Side-chain changes in a minibinder against a DUF6673 family protein

A phenylalanine, the only aromatic residue in the site, lay among aliphatic side chains on a helical face of the target, a DUF6673 family protein from Eubacteriales. A 64-residue minibinder against this face was altered in steps, each compared with the working design, the best up to that point. Structures and outcomes alike came from computation, with nothing measured in an assay.

Target sequence: MAIIKINEVEFEYNALDAAAVEKTETAMDKVIAEASEIKADKSLKLSQAIRAICGTVFECFNALFGEGTDKKVFGESCDMGKALDAFGQLTNQIKTANAGIEVESIVQKYMPNRQQRRAGKK

Starting binder: MEEEFDLEDYSDEEIAEIIKDIFLILAESYKNGESFEEMLSKMSRPQRRMFKKFFYDPYKNFQQ

Folding the sequences together gives this model.
Amino acid sequence: MAIIKINEVEFEYNALDAAAVEKTETAMDKVIAEASEIKADKSLKLSQAIRAICGTVFECFNALFGEGTDKKVFGESCDMGKALDAFGQLTNQIKTANAGIEVESIVQKYMPNRQQRRAGKK
Amino acid sequence: MEEEFDLEDYSDEEIAEIIKDIFLILAESYKNGESFEEMLSKMSRPQRRMFKKFFYDPYKNFQQ
């Protein structure tokens, strides 16, 4: 089980739980579909594109961690920079948790020093 | 190495397309299991500059 921390808010994520993994897969597939629809909609003004992207991110957080999560993470803001920053943190931490047993074991085996540098994933 | 991103160089329509592309690339990077560098390699120069200036950069704050 991993703790995902986005800004000041913490969430539990269990990468070994099939229901949690399926929920994440479903939420991310929906984000990709909505991002594709937003990209395809050439009629959106900049403000509308920002709102659509933020809304997609907010729904993703709520789908993963429960209703109201978007308010905890973003407050009343519809700020694309904050939304994309938080989404990037989320996807990175989920990817790390999904690989965490193998990655952390490899890192501790070959790099026991607590000061680490990410050198690439190969 | 990278030049500073300047919003005055782009119309609102161009900025809207840049942010849409960034969002899709970011979402797909999760599904494809891409490293941060692989994800950035799929971005055009203006997309990469906007992303690095205004958005998430795991190397900026990465300690673990």

That phenylalanine, target F87, met F23, L26 and A27 of binder helix 2. The same helix formed salt bridges with target D29, K39 and K42, while binder F55 and Y56 lay along the target helix spanning M80 to N92.

Step 1, I19→G/N61→M, was predicted to be better and became the working design. Binder I19 had rested on target I53 and M80, which glycine only grazed, and position 61 made no lasting contact. Binder I22 now reached target L84, and binder S29 hydrogen-bonded to target K95, so removing bulk may have let helix 2 settle differently.

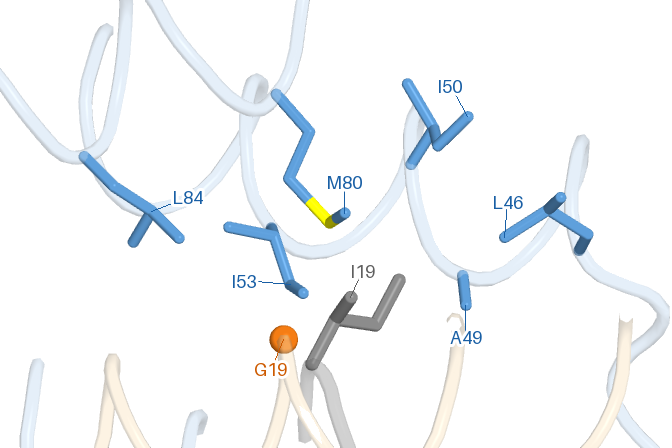
I19→G, with the old side chain in gray, the new in orange, and target residues including I53, M80 and L84 in blue. Dashes in these pictures mark polar contacts in a single prediction; a bond that most other predictions lack is treated as absent in the text.

In step 2, F54→R/Y56→L likely loosened binding, according to the prediction. Binder F54 had covered target G81, and binder Y56 had brushed target D85; neither replacement kept a contact. Glycine exposes backbone on which a ring can lie, so losing that cover may have contributed. The variant was dropped.

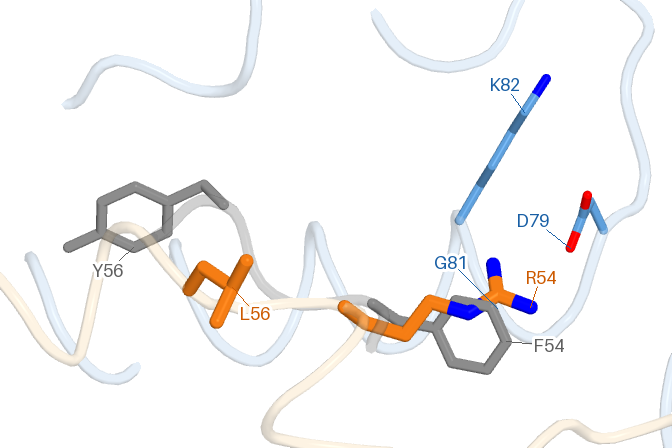
F54→R/Y56→L near target D79, G81 and K82, with the old binder laid onto the new pose.

In the modelled complex of step 3, the L24→I/K60→Q variant bound about as favorably as the working design, which stayed. Isoleucine kept leucine's contact with target A35 and added target K39, which also paired with binder E17. Position 60 remained off the interface. The added contacts brought no evident benefit.

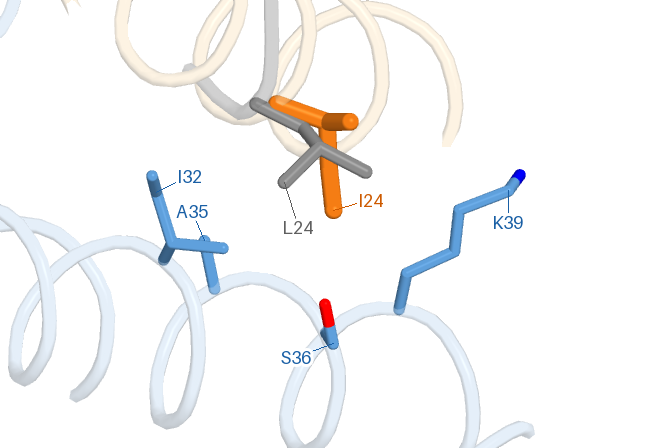
L24→I beside target I32, A35, S36 and K39.

For step 4, K20→R/K31→Y, the computed verdict was a loss. Binder K20 had hydrogen-bonded to the backbone of target I38 and D41, whereas arginine kept only the I38 bond. Tyrosine replaced the salt bridge to target D29 with a hydrogen bond, giving up a charge pair. Either difference could have mattered.

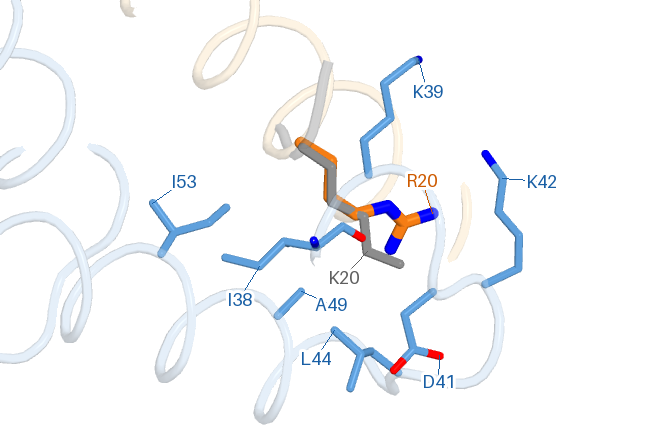
K20→R among target I38, K39, D41 and K42.

Step 5, F54→K/Y56→P, drew a prediction of worse. Again the binder lost its hold on target G81 and its light touch on target D85. Proline, which lacks a backbone amide hydrogen, might also have altered binder helix 5, but the effects could not be separated.

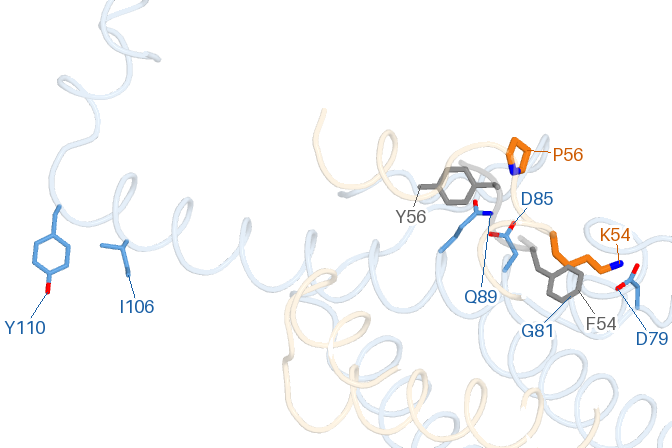
F54→K/Y56→P with target D79, G81, D85 and Q89.

Step 6, K20→Q/E28→R/F36→S, was expected to make a looser binder. Glutamine still lay against target I38 and K39 but made neither backbone hydrogen bond, while binder R28 and S36 only skimmed the target. Lysine's charged amine suits the free carbonyls at the end of a target helix, making its removal a plausible cause.

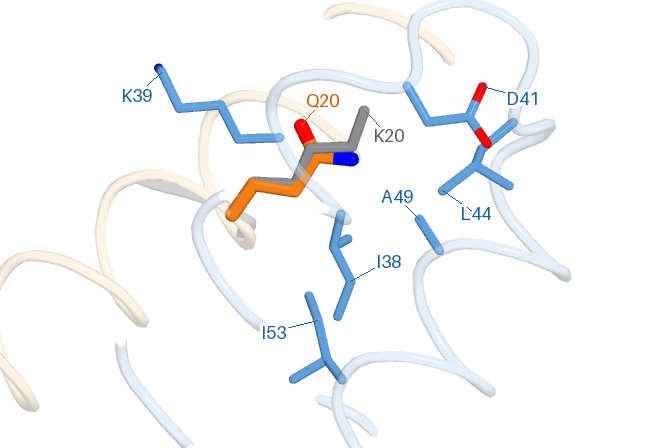
K20→Q beside target I38, K39 and D41.

In the simulations for step 7, E34→T/M50→Y/F55→Y was predicted to bind less favorably than the working design. Binder T34 preserved the backbone bond to target K95, binder Y50 gained target M80, and the ring at 55 moved from target L84 and D85 to G88. These mixed shifts did not clearly explain the result.

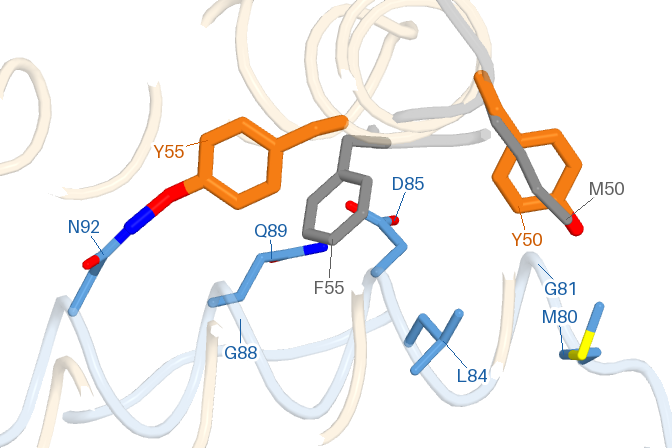
M50→Y/F55→Y along target M80, L84, D85 and G88.

Step 8, F54→K/F55→A/P58→F, was a predicted gain and was carried forward. Where binder P58 had made no stable contact, phenylalanine lay across target G88, Q89 and N92, and the backbones of binder D57 and F58 bonded to target D85. Binder K54 only grazed the surface, and alanine at 55 kept target D85 but released L84. The new ring, again over a glycine, probably outweighed the packing surrendered.

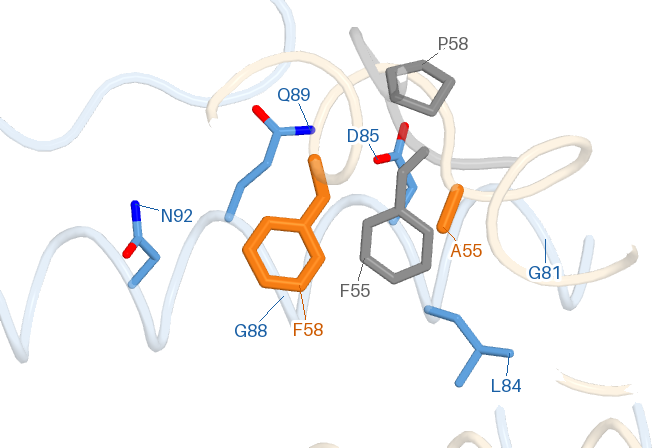
F55→A/P58→F along target L84, D85, G88, Q89 and N92.

The computed call on step 9, D12→W/K31→N/F58→E, was worse. Glutamate lost all of binder F58's contacts, and neighboring A55 and D57 lost their packing and backbone bond to target D85, perhaps because an added acid suited that spot poorly. Asparagine also gave up the salt bridge to target D29, while tryptophan stayed on target L46.

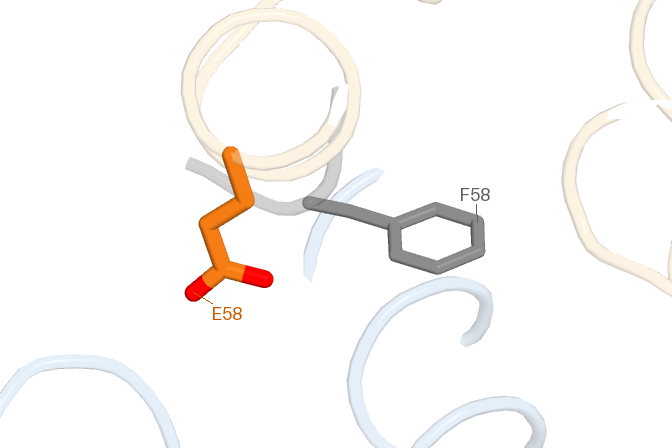
F58→E with the old binder laid onto the new pose and no target residue close enough to draw.

Step 10, K20→R/K54→Y/Y56→H, left predicted binding neither tighter nor looser and was not kept. Arginine again lost the backbone bond to target D41, and positions 54 and 56 remained marginal. That bond thus seemed dispensable here, hinting that K31→Y had contributed in step 4, although arginine had then also sat near the like charge of target K42.

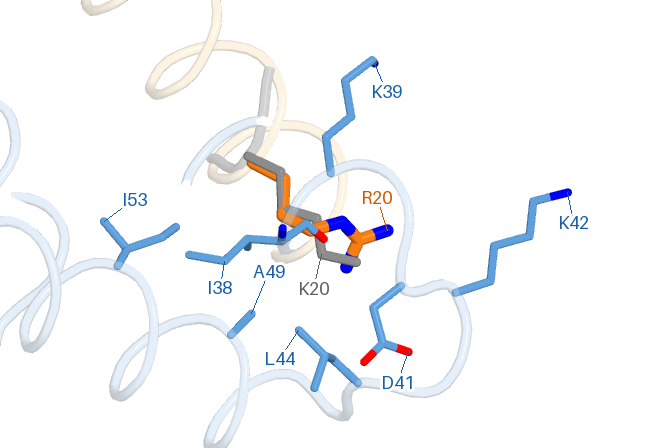
K20→R beside target I38, K39, D41 and K42.

As modelled in step 11, D12→H/K20→Q/L26→I was expected to bind less favorably. Histidine stayed on target L46, glutamine bonded to target I38 but not D41, and isoleucine traded target L84 for G88. Binder E17 also lost its salt bridge to target K42, and binder D57 its bond to target D85. Together with step 10, this suggested that positive charge at 20 helped, though no variant isolated it.

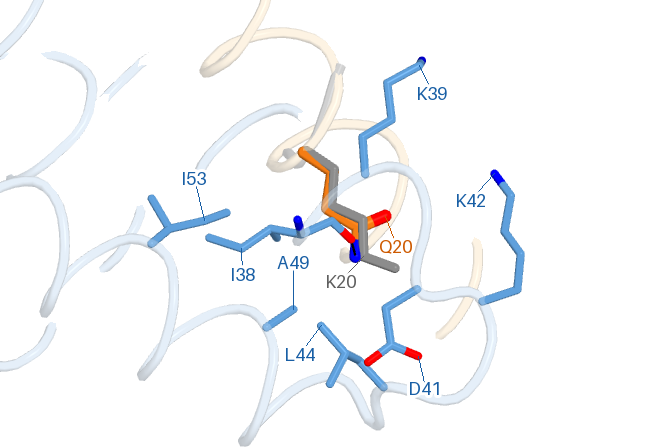
K20→Q among target I38, K39, D41 and K42.

For step 12, D21→N/Y30→G/Q63→M, the predicted verdict was a large loss. Binder Y30 had nestled against target M28, T91 and I94, and glycine left only a trace of contact with T91. Asparagine turned the salt bridge to target K39 into a hydrogen bond, and position 63 stayed clear. Uncovering the largely hydrophobic patch seemed the likeliest cause.

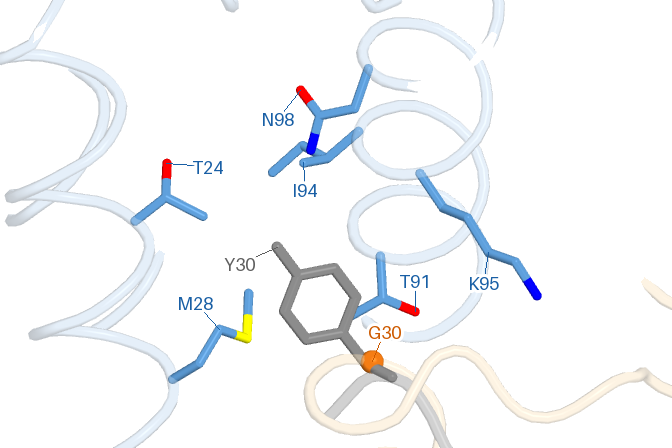
Y30→G facing target M28, T91, I94 and K95.

Step 13, F23→E/Y56→V, was computed to be far worse. Binder F23 had filled a pocket lined by target V31, A35, I53, T56, V57, L84 and F87, whereas binder Y56 had hardly touched the target. The variant could not be placed reliably, so its contacts were unknown, but burying a carboxylate in so nonpolar a pocket would presumably be costly.

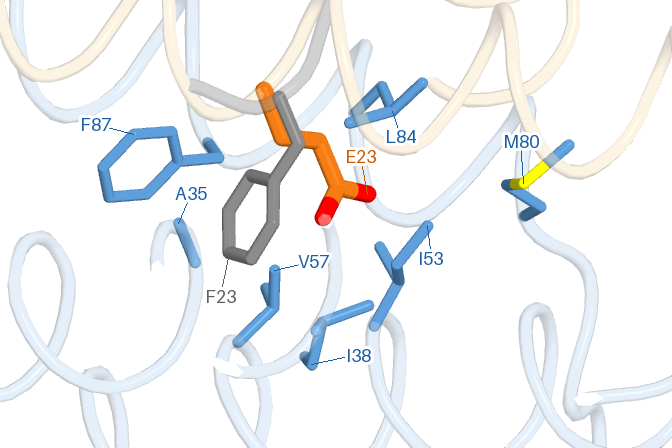
F23→E laid onto the earlier design's pose, among target A35, I53, V57, L84 and F87.

In step 14, L26→I/Y30→A/K52→R likely made a looser binder, by the prediction. Alanine retained target M28 and T91 but fell short of I94, consistent with that patch needing bulk. Isoleucine left target L84 for G88 and T91, and arginine brushed target D85. Binder D57 and F58 also lost their backbone bonds to that aspartate, another possible cost.

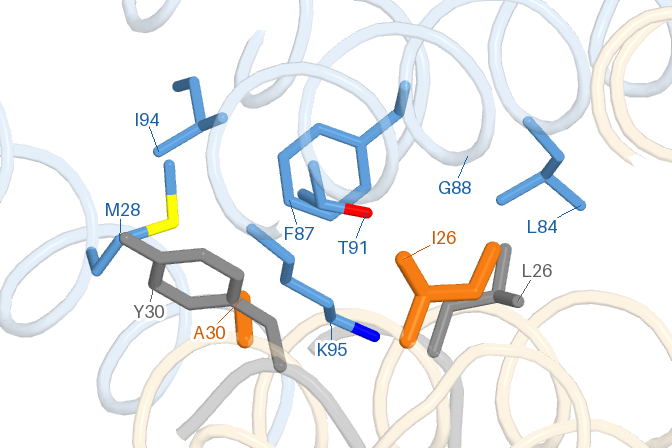
L26→I/Y30→A with target M28, F87, T91 and I94.

In the simulations for step 15, D12→E/I15→K was predicted to bind less favorably than the working design. Both positions touched target L46 before and after, so the contacts offered little explanation. Charged lysine may simply have been a poorer partner than isoleucine for that leucine.

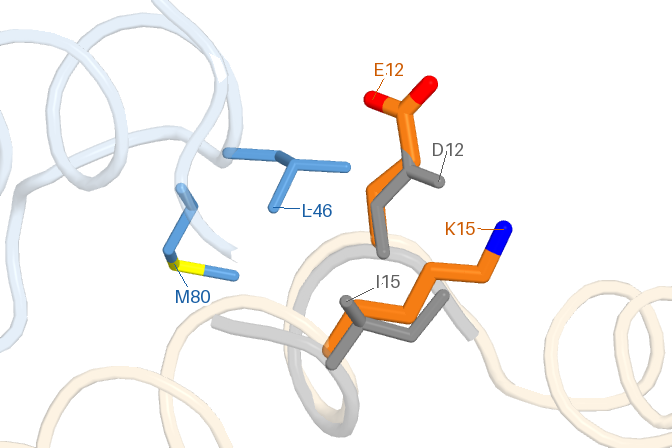
D12→E/I15→K near target L46 and M80.

Step 16, D12→E/F58→L/F62→L, registered a computed loss. Glutamate remained on target L46, but neither leucine held the surface around target G88, Q89 and N92 that the rings had covered, and the backbone bonds to target D85 disappeared. Hydrophobicity alone appeared insufficient there; a broad, flat ring probably fitted better.

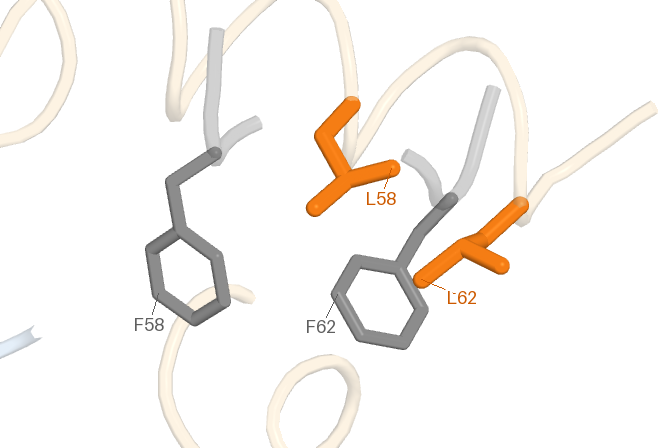
F58→L/F62→L with the old binder laid onto the new pose and no target residue near enough to draw.

The predicted call on step 17, D21→N/L26→I/D57→T, was better, and it became the working design. Binder D57 had held its negative charge near target D85. Threonine removed that repulsion, kept the backbone bond, and added a hydrogen bond to target D85 and packing on Q89. Asparagine hydrogen-bonded to target K39 in place of the salt bridge, and isoleucine kept target F87 while releasing L84. Threonine offered the readiest explanation, though it was never tested alone.

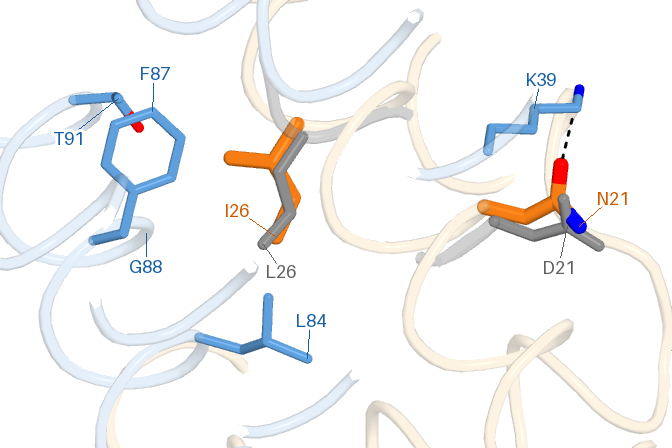
D21→N/L26→I with target K39, L84, F87 and G88.

Step 18, F23→L/Y30→A/Y56→P, was expected to make a far looser binder. Leucine stayed in the pocket but no longer reached target V57, alanine kept only target T91, and proline grazed target D85 as tyrosine had. Shrinking both aromatic anchors probably left too much nonpolar surface unfilled.

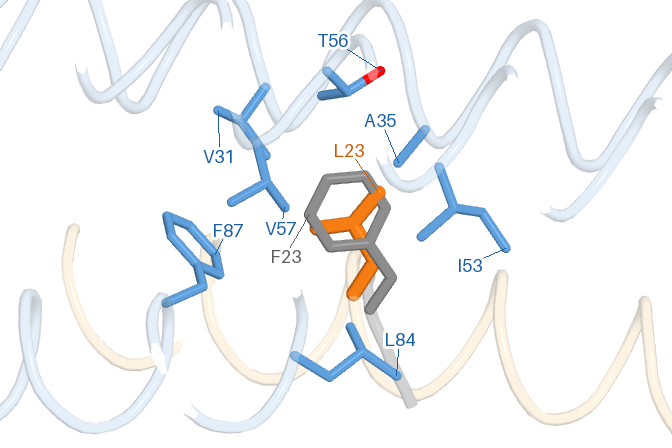
F23→L among target V31, A35, I53, V57 and F87.

The best design overall was that of step 17, predicted to be far better than the start, with a confidently modelled interface. It carried I19→G/N61→M, F54→K/F55→A/P58→F and D21→N/L26→I/D57→T.

Final binder: MEEEFDLEDYSDEEIAEIGKNIFLIIAESYKNGESFEEMLSKMSRPQRRMFKKKAYTFYKMFQQ

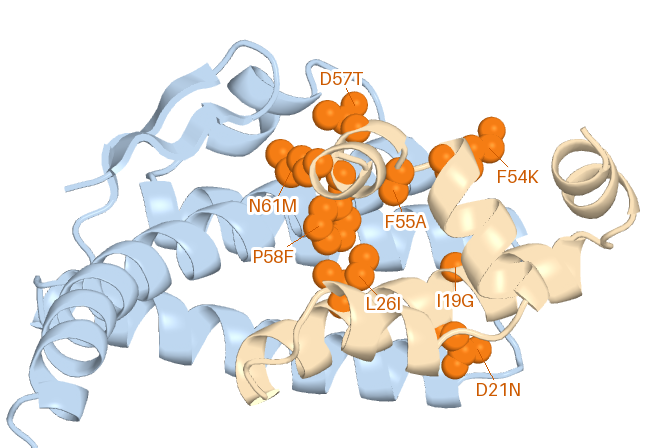
The final complex, with the target in pale blue, the binder in pale orange and side chains that differ from the start as orange spheres.

The predictions favored a binder with aromatic anchors: F23 in the pocket beside target F87, Y30 against target M28, T91 and I94, and F58 over target G88, supported by binder F62 on target N92. Around these they favored a neutral hydrogen-bonding residue at 57 facing target D85, a positive side chain at 20 by the backbone of target I38, lysine at 31 opposite target D29, and a nonpolar residue at 15 on target L46. Glycine was accommodated at 19. They disfavored variants with acidic or smaller side chains at the anchors, with the largest losses involving 23 and 30. Because every step combined changes, these preferences for single positions remained inferences.